An antibody Fv against a helical surface of transport and Golgi organization protein 1 homolog

The surface covered by this antibody lay on the helices of the transport and Golgi organization protein 1 homolog of Polyodon spathula, in a sequence that may be just one domain of the protein. It was a long strip where acidic side chains were interspersed with cysteines and small hydrophobic groups, with a second helical segment alongside. All structures and outcomes here are computational predictions, and none comes from an assay.

Target sequence: LLKEARSWEEQYRELSEQMKTLQKSQKDSEDTIACKDNEIKVLSDCITELRQLETEAKCETVELQKGDAKSNEETQGKKNDAMKNKIKQMTDVSRIKTTLTIVEGERDRYKAKLLAEENSRHQLEGSLYICSC

Starting Fv: VH: EVQLQESGPSLVKPSQTLSLTCSVTGDLFRLLGLSWIRKFPGNKLEYMGYIGLAGRSGYHPSLKSRISITRDTSKNQHYLQLSSVTTEDTATYYCANKQLVYWGEGTLVTVSA VL: DIVLTQSPATLSVTPGDSVSLSCRASQSIRPFLHWYQQKSHESPRLLIKYKNQLVSGIPSRFSGSGSGTDFTLSINSVETEDFGMYFCQQSQSSFPTFGGGTKLEIK

A model of the two together, with the target as the first chain:
């Protein structure tokens, strides 16, 4: 009886330390998810800003194509500038989308880790309940 | 690689407009917008405002009535204008990306008669 | 604005000592706390982002910890190049704010 009581007390202490370690890991996972969500928001906002700029460039290009009787050289110069801006925007959007995909993947990995930690915590809570006297 | 460099006058008289330029070189994608920060004597840092990738600016409310942040994308230059300066505007001025990871070297601006 | 209070204002140490610098926020900023080093006549250098993420190229003797409102920058075995100013910065609000700084100086 005394030997069994000491064994139960040692188990309780060990499970309690495992619970503390798991709670810290859950907190770190939650913080990492918050960081990734913030990065995703920043990148998504940048894509939205670039799409707004693309819309404004399309309106400007349409006005250039409606062009007056001005010289062909002036009209061609404005078309060249609009094309340069569009190519730059498409490159910037592509780079941002690539980074966004990577960050979303990382965030999802930590969400899966947090779910696994939640399941482990429920198991430990059950074990601690049984061990409590 | 991203490099930022502030330039402009080091001495400005009270009531004048302080004008600074930030020249940007390297991969502009990593900037995702540009910010201006100043460091007062005594090591106090103050965030002044930003300009986003699409060219929209946001300003700290305490400066909103006298600050302007603009850019010229063809020159890869960003501009800070602070009007009606006083001796309390004496500081080292920095430009940085919006995430505050890449900083310029800073330029000391003294406001003195 | 979110106020960041750094302590101590000055910390005098001998190379080889281990130190901890404190940053306290006036409200919870979750993990959105960042640490910078600034040496004389240089620009700020990002050391730690998001509470405890060491920036690439920063020596592993630097680490960050804390949560919510209380954050700590730790330097294990201070080296001579580590002396200078240290600032914390929050990114929770639309306009970041900085702490008043801690000066790390040689004893």
């Amino acid at each position: 009886l005394l030997k069994e009581a000491r064994s139960w007390e040692e188990q309780y202490r060990e499970l309690s330390e495992q619970m503390k370690t798991l709670q810290k890991s859950q907190k770190d996972s939650e913080d990492t998810i918050a960081c990734k969500d913030n990065e995703i928001k920043v990148l998504s906002d940048c894509i939205t800003e670039l799409r707004q700029l693309e819309t404004e460039a399309k309106c400007e290009t349409v006005e250039l194509q409606k062009g007056d009787a001005k010289s062909n050289e002036e009209t061609q110069g404005k078309k060249n500038d609009a094309m340069k801006n569009k190519i730059k925007q498409m490159t910037d959007v592509s780079r941002i989308k690539t980074t966004l995909t990577i960050v979303e993947g990382e965030r999802d990995r930590y969400k899966a880790k947090l779910l696994a930690e939640e399941n482990s915590r429920h198991q430990l809570e059950g074990s601690l309940y049984i061990c409590s006297c | 690689e991203v490099q930022l460099q502030e330039s402009g006058p080091s001495l400005v008289k009270p009531s004048q407009t302080l004008s600074l330029t930030c020249s940007v070189t390297g991969d502009l994608f990593r900037l995702l917008g540009l910010s201006w920060i100043r460091k007062f004597p005594g090591n106090k840092l103050e965030y002044m405002g930003y300009i986003g990738l699409a060219g929209r600016s946001g300003y700290h409310p305490s400066l909103k009535s006298r600050i302007s942040i603009t850019r010229d994308t063809s020159k890869n230059q960003h501009y800070l204008q602070l009007s009606s300066v006083t001796t309390e505007d004496t500081a080292t001025y920095y430009c940085a990306n919006k995430q505050l990871v890449y900083w310029g070297e800073g330029t000391l601006v003294t406001v003195s008669a | 604005d979110i106020v960041l209070t750094q302590s101590p204002a000055t910390l005098s140490v001998t190379p080889g000592d281990s130190v901890s610098l404190s940053c306290r926020a006036s409200q919870s900023i979750r993990p959105f706390l960042h640490w910078y080093q600034q040496k004389s006549h240089e620009s700020p250098r990002l050391l730690i982002k998001y509470k405890n993420q060491l920036v690439s190229g920063i020596p592993s003797r630097f680490s960050g910890s804390g949560s919510g409102t209380d954050f700590t920058l730790s330097i294990n075995s201070v080296e001579t190049e580590d002396f200078g100013m240290y600032f914390c910065q929050q990114s929770q609000s639309s306009f970041p704010t900085f702490g008043g700084g801690t000066k790390l100086e040689i004893k």

Heavy and light chain residues carry the prefixes H: and L:, and target residues have no prefix. Numbering runs sequentially along each chain and follows no antibody scheme.

In the starting model, the light chain held one end of the strip. L:P31 lay against D31 and C35, and L:F32 against A34 and N38. L:Y50 touched C35 and hydrogen bonded to N38, while L:K51 formed a salt bridge with D31. In CDR-H1, H:L32 rested on C46, H:F29 reached R95 and I96 on the second segment, and H:D27 paired with R95. CDR-H2 covered the far end, with H:L53 and H:A54 at E49 and H:R56 paired with E56. A script chose the substitutions, and each trial was built on and compared with the running best.

Trial 1 combined H:L32N with H:G52Y, and predicted binding was improved. The glycine had only grazed E49, whereas the tyrosine packed against it, plausibly because a broad ring can cover the methylenes of a glutamate. The asparagine merely brushed V42 and C46, giving up the leucine's packing on C46. The pose also shifted: H:A54 reached Q52, H:F29 left R95 and I96, and H:L53 left L50. The tyrosine was the likelier source of the gain, though the two were not tested apart. This design became the running best.

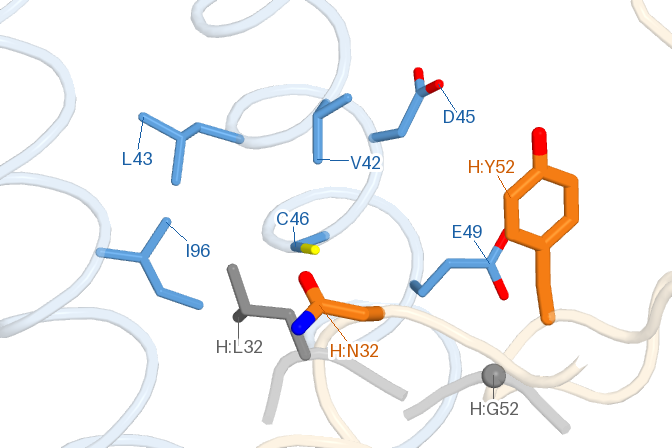
H:L32N and H:G52Y near V42, D45, C46 and E49, with old side chains in gray, new ones in orange and target residues in blue. Each close-up shows one of several predicted models, with close polar atoms joined by dashes; some don't hold up in repeat predictions, and the text doesn't count them.

Trial 2 introduced H:L53F and H:G55P, and the modelled interface deteriorated. The leucine had been in loose contact with E49, L50 and L53 of the target. The phenylalanine made a backbone hydrogen bond to E49 but found no packing for its ring. The proline lost the glycine's faint contact with E49, although H:F29 regained I96. Proline may have restricted a loop that needed glycine's freedom. Neither substitution was kept.

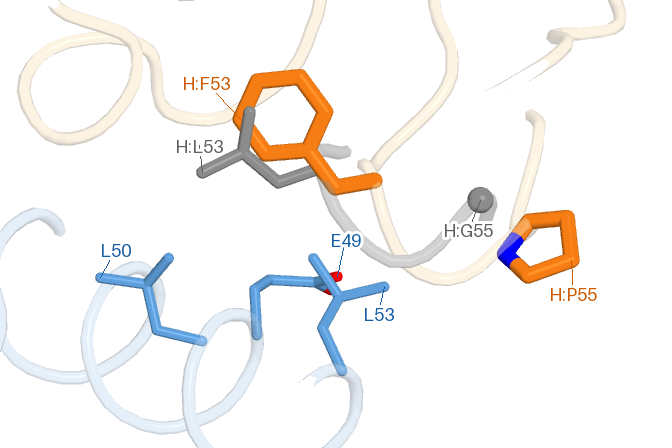
H:L53F and H:G55P beside target residues E49, L50 and L53.

In trial 3, L:P31T and L:Y50L gave a design far less likely to bind, by the model. The proline had been sitting on D31, A34 and C35, and the tyrosine had engaged C35 and N38. The variant could not be placed reliably, so there were no new contacts to read. Disturbing both residues around C35 may have undone the light chain's footing, and the pair was dropped.

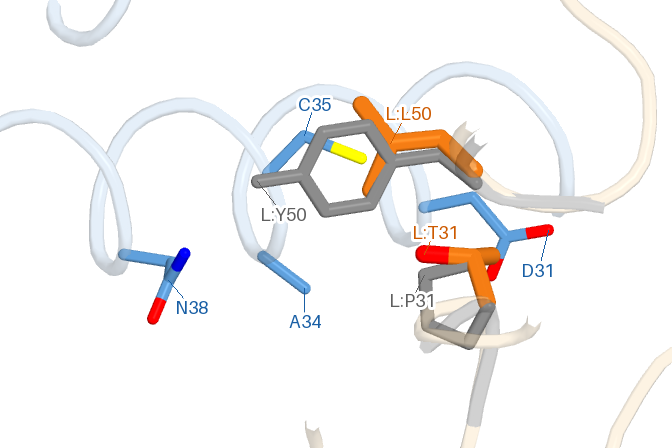
L:P31T and L:Y50L, with the variant laid onto the earlier design's pose beside D31, A34, C35 and N38.

With H:N32H and L:Y50V in trial 4, predicted binding was essentially unchanged. Histidine packed on C46, which the asparagine had only brushed. Valine kept the contact with C35 but could not hydrogen bond to N38, and L:F32 took over from L:P31 against C35. Either the changes offset each other or the tyrosine's hydrogen bond mattered little. The running best stayed as it was.

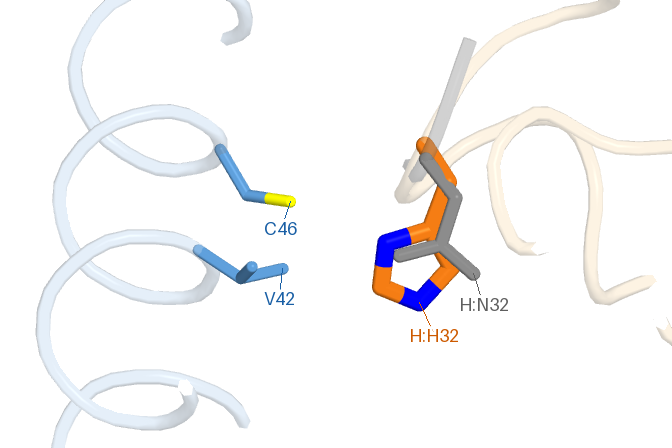
H:N32H next to V42 and C46.

Trial 5, with H:Y52R and H:L53N, also left predicted binding about the same. Arginine packed on E49 as the tyrosine had and added salt bridges to D45 and E49. The asparagine settled against E49 and H:F29 regained R95, but H:A54 lost a backbone hydrogen bond to E49. Exposed salt bridges often return little more than the cost of stripping water from the charges, which may explain the lack of gain. The pair was not carried forward.

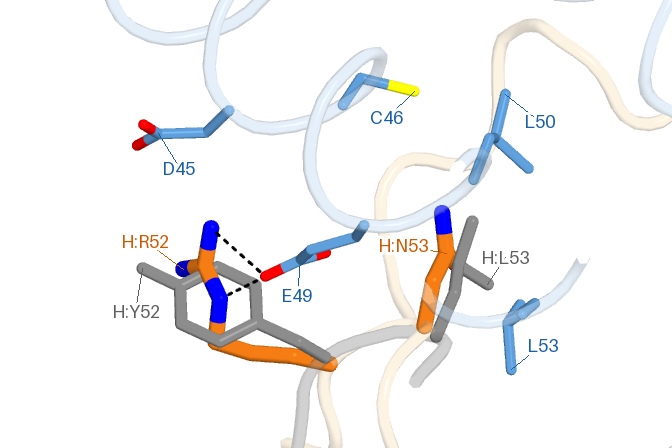
H:Y52R and H:L53N among target residues D45, C46, E49, L50 and L53.

Trial 6 made H:L53S and L:F32R, and predicted binding was sharply reduced. No trustworthy pose emerged. The leucine had been only loosely engaged, while the phenylalanine had covered A34 and N38. That made the arginine the stronger suspect, since it put a flexible charged group where a ring had lain on an uncharged patch. Both were discarded.

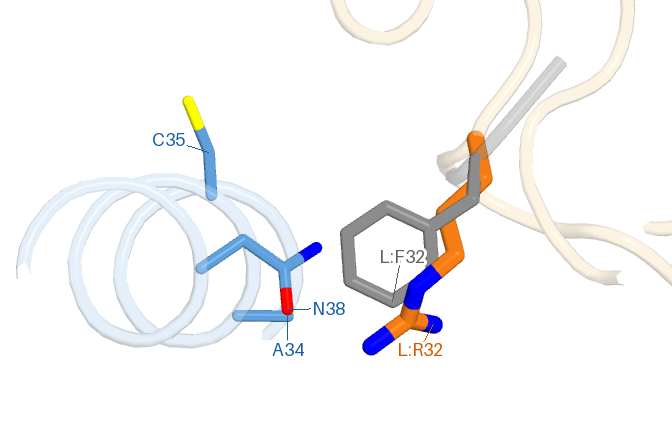
L:F32R by A34, C35 and N38.

Trial 7 paired H:R30M with H:N32T, and the modelled interface improved. The arginine had made no lasting contact, but methionine packed on L43, C46 and I96, spanning the two helical segments. Its flexible nonpolar chain appeared well suited to that hydrophobic patch. Threonine sat against D45 and C46, more closely engaged than the asparagine, and H:F29 returned to R95 and I96. Both substitutions passed into the running best and shared the credit.

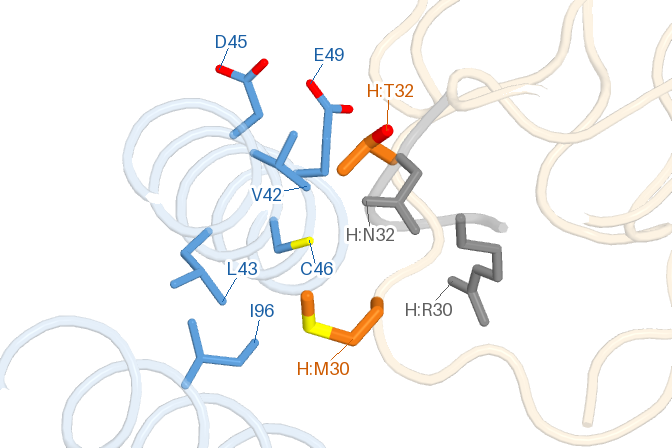
H:R30M and H:N32T near L43, D45, C46 and I96, with the old binder laid onto the new pose.

After H:F29Y and H:A54I in trial 8, the design was less likely to bind, by the model. Tyrosine covered D92, R95 and I96 just as the phenylalanine had. Isoleucine packed on E49 and Q52 but lacked the alanine's backbone hydrogen bond to E49. H:M30 also came away from C46, though H:D27 gained a salt bridge with K88. The branched side chain may have kept the CDR-H2 backbone from approaching closely. The pair was set aside.

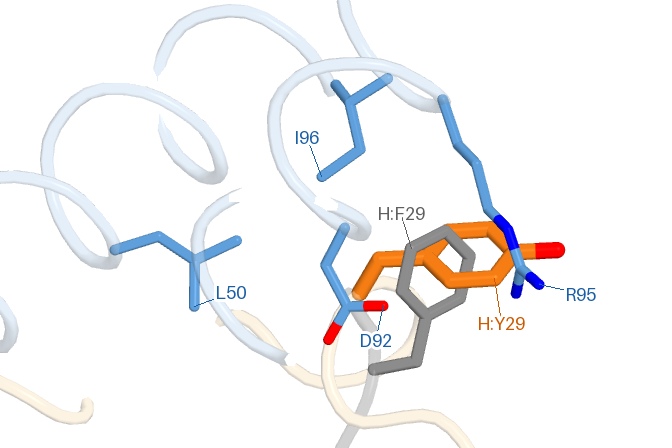
H:F29Y with L50, D92, R95 and I96.

Trial 9 brought in H:M30V and H:L53R, and predicted binding was reduced. Valine only grazed C46 and seemed too short to reach L43 and I96. In the running best, H:L53 had been packing on the target's L53 and hydrogen bonding to E49 through its backbone, and arginine made only glancing contact with either. H:D27 also came close to D92, a like charge. Neither change was retained.

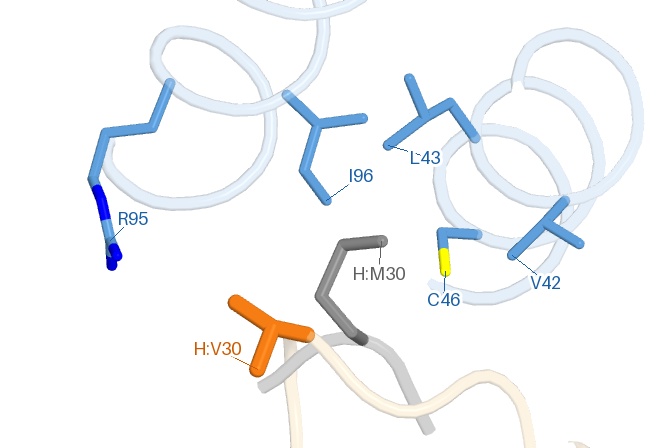
H:M30V facing V42, L43, C46, R95 and I96.

In trial 10, H:M30V was combined with L:P31A, and the modelled interface deteriorated severely. Valine now had no stable contact, and alanine kept D31 but lost the proline's hold on A34 and C35. H:T32 left D45 and H:A54 left Q52. New contacts from H:D27 to R95, H:A54 to E49 and L:S67 to D31 did not compensate. Thinning the nonpolar packing on both chains probably explained the size of the loss, and the variant was dropped.

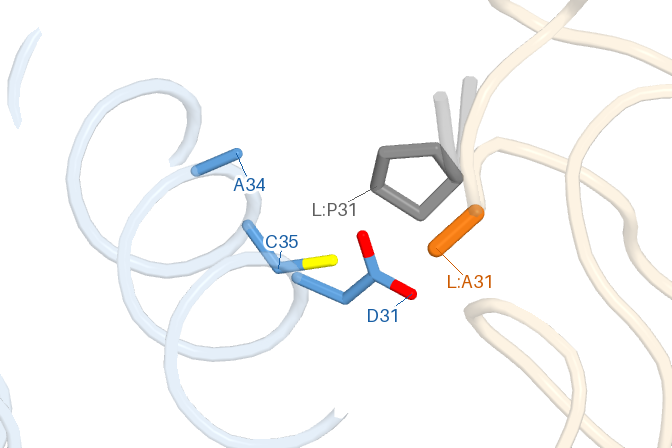
L:P31A against D31, A34 and C35.

Trial 11 tested H:T32A with L:R30H, and the design was much less likely to bind, by the model. Threonine had packed on D45 and C46, while the arginine had only skirted D31. Alanine may have been too small for the site, or the arginine's charge may have helped near the acidic surface. With no dependable pose, the contacts could not settle this. The running best was kept.

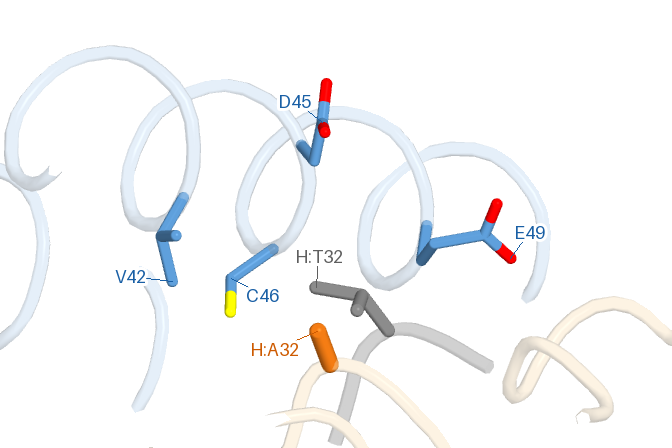
H:T32A near V42, D45, C46 and E49.

H:Y52K and L:P31E, in trial 12, greatly reduced predicted binding, and again no pose was convincing. Lysine removed the ring from E49, although arginine had been tolerated there in trial 5. Glutamate replaced the compact proline with a negative charge next to D31, where repulsion would be expected. Neither went forward.

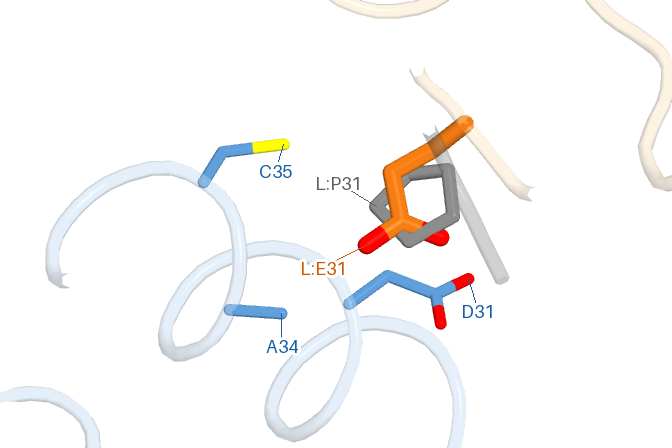
L:P31E beside D31, A34 and C35.

Trial 13 used H:M30K and L:P31Q, and predicted binding was again heavily reduced, leaving the binder's position uncertain. Lysine is about as long as methionine but would bring a charge to the patch of L43, C46 and I96. Glutamine is neutral, so repulsion from D31 could not explain every setback involving L:P31, and the proline's shape or rigidity looked more relevant. The pair was rejected.

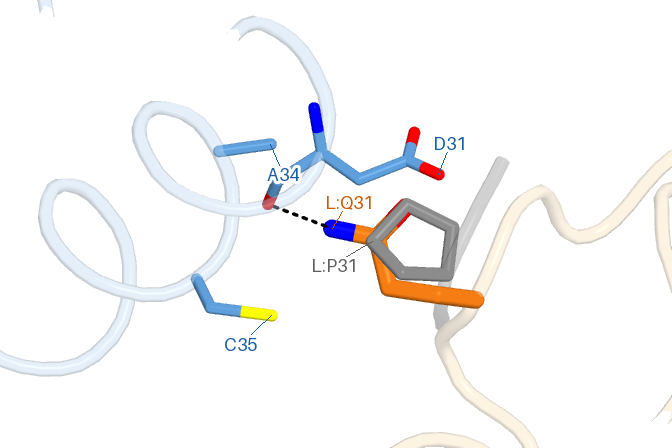
L:P31Q alongside D31, A34 and C35.

With L:P31A and L:F32L in trial 14, the modelled interface deteriorated. Alanine again held only D31, and leucine kept N38 but lost A34. In the heavy chain, H:M30 slipped off L43 and C46 and H:T32 off D45, suggesting that these light chain residues helped to seat the whole Fv. L:R30 moved onto A34, H:A54 onto E49, and H:D27 paired with R95, but this was not enough and the variant was not kept.

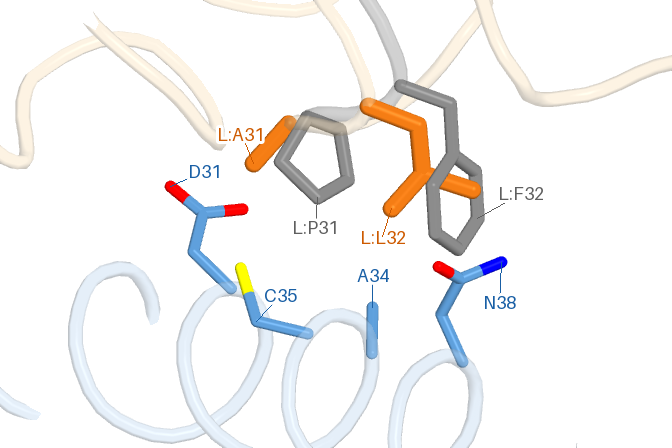
L:P31A and L:F32L over D31, A34, C35 and N38.

Trial 15 combined H:L34W with L:Y50N, and the design was more likely to bind, by the model. Neither leucine nor tryptophan at heavy position 34 made steady contact with the target. Asparagine kept C35 but lost the tyrosine's hydrogen bond to N38. L:F32 gained C35 and H:L53 packed on E49, while H:M30 lost C46 and H:Q99 lost V42. These exchanges did not clearly explain the gain, and any effect of the tryptophan was presumably indirect. Both substitutions were kept.

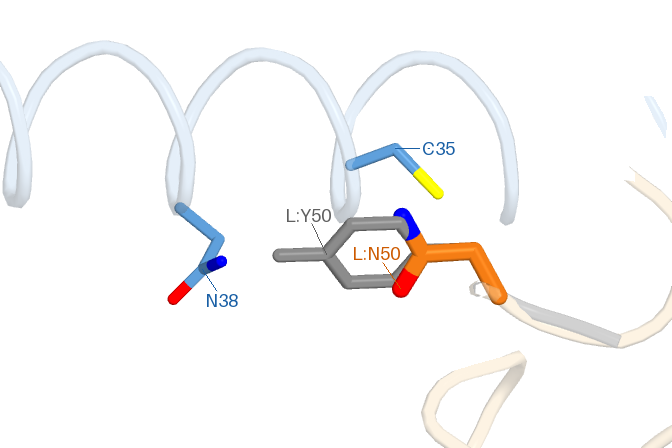
L:Y50N next to C35 and N38.

The design from trial 15 was the best overall, carrying H:R30M, H:L32T, H:L34W, H:G52Y and L:Y50N. It was far more likely to bind than the starting design, by the model, and its interface was predicted with confidence.

Final Fv: VH: EVQLQESGPSLVKPSQTLSLTCSVTGDLFMLTGWSWIRKFPGNKLEYMGYIYLAGRSGYHPSLKSRISITRDTSKNQHYLQLSSVTTEDTATYYCANKQLVYWGEGTLVTVSA VL: DIVLTQSPATLSVTPGDSVSLSCRASQSIRPFLHWYQQKSHESPRLLIKNKNQLVSGIPSRFSGSGSGTDFTLSINSVETEDFGMYFCQQSQSSFPTFGGGTKLEIK

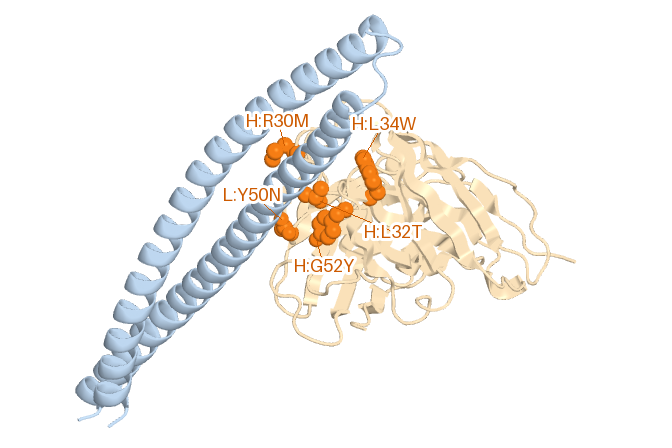
The whole final complex, with the target in pale blue, the binder in pale orange and the side chains that differ from the start as orange spheres.

The predictions favored close, largely nonpolar packing along this target despite its many acids, with the caveat that every substitution was tested in a pair. In CDR-H1 they favored a ring at H:F29 over D92, R95 and I96, a long uncharged chain at H:M30 reaching L43 and I96, and a modest side chain at H:T32 against D45 and C46. Around E49 they favored a large residue at H:Y52, with H:L53 and a small H:A54 keeping their backbone hydrogen bonds. In the light chain, they favored the proline of L:P31 and the ring of L:F32 over the stretch from D31 to N38, while position 50 could be smaller than tyrosine and still touch C35. The salt bridges in the best model lay at the ends, from L:K51 to D31 and from the framework residue H:R71 to E56.

The changes to avoid, on these predictions, were replacing L:P31, which accompanied a loss every time, shortening or charging H:M30, giving up the ring of L:F32, and putting bulk at H:A54 or proline at H:G55. Extra salt bridges brought no evident predicted gain and did not make up for lost packing.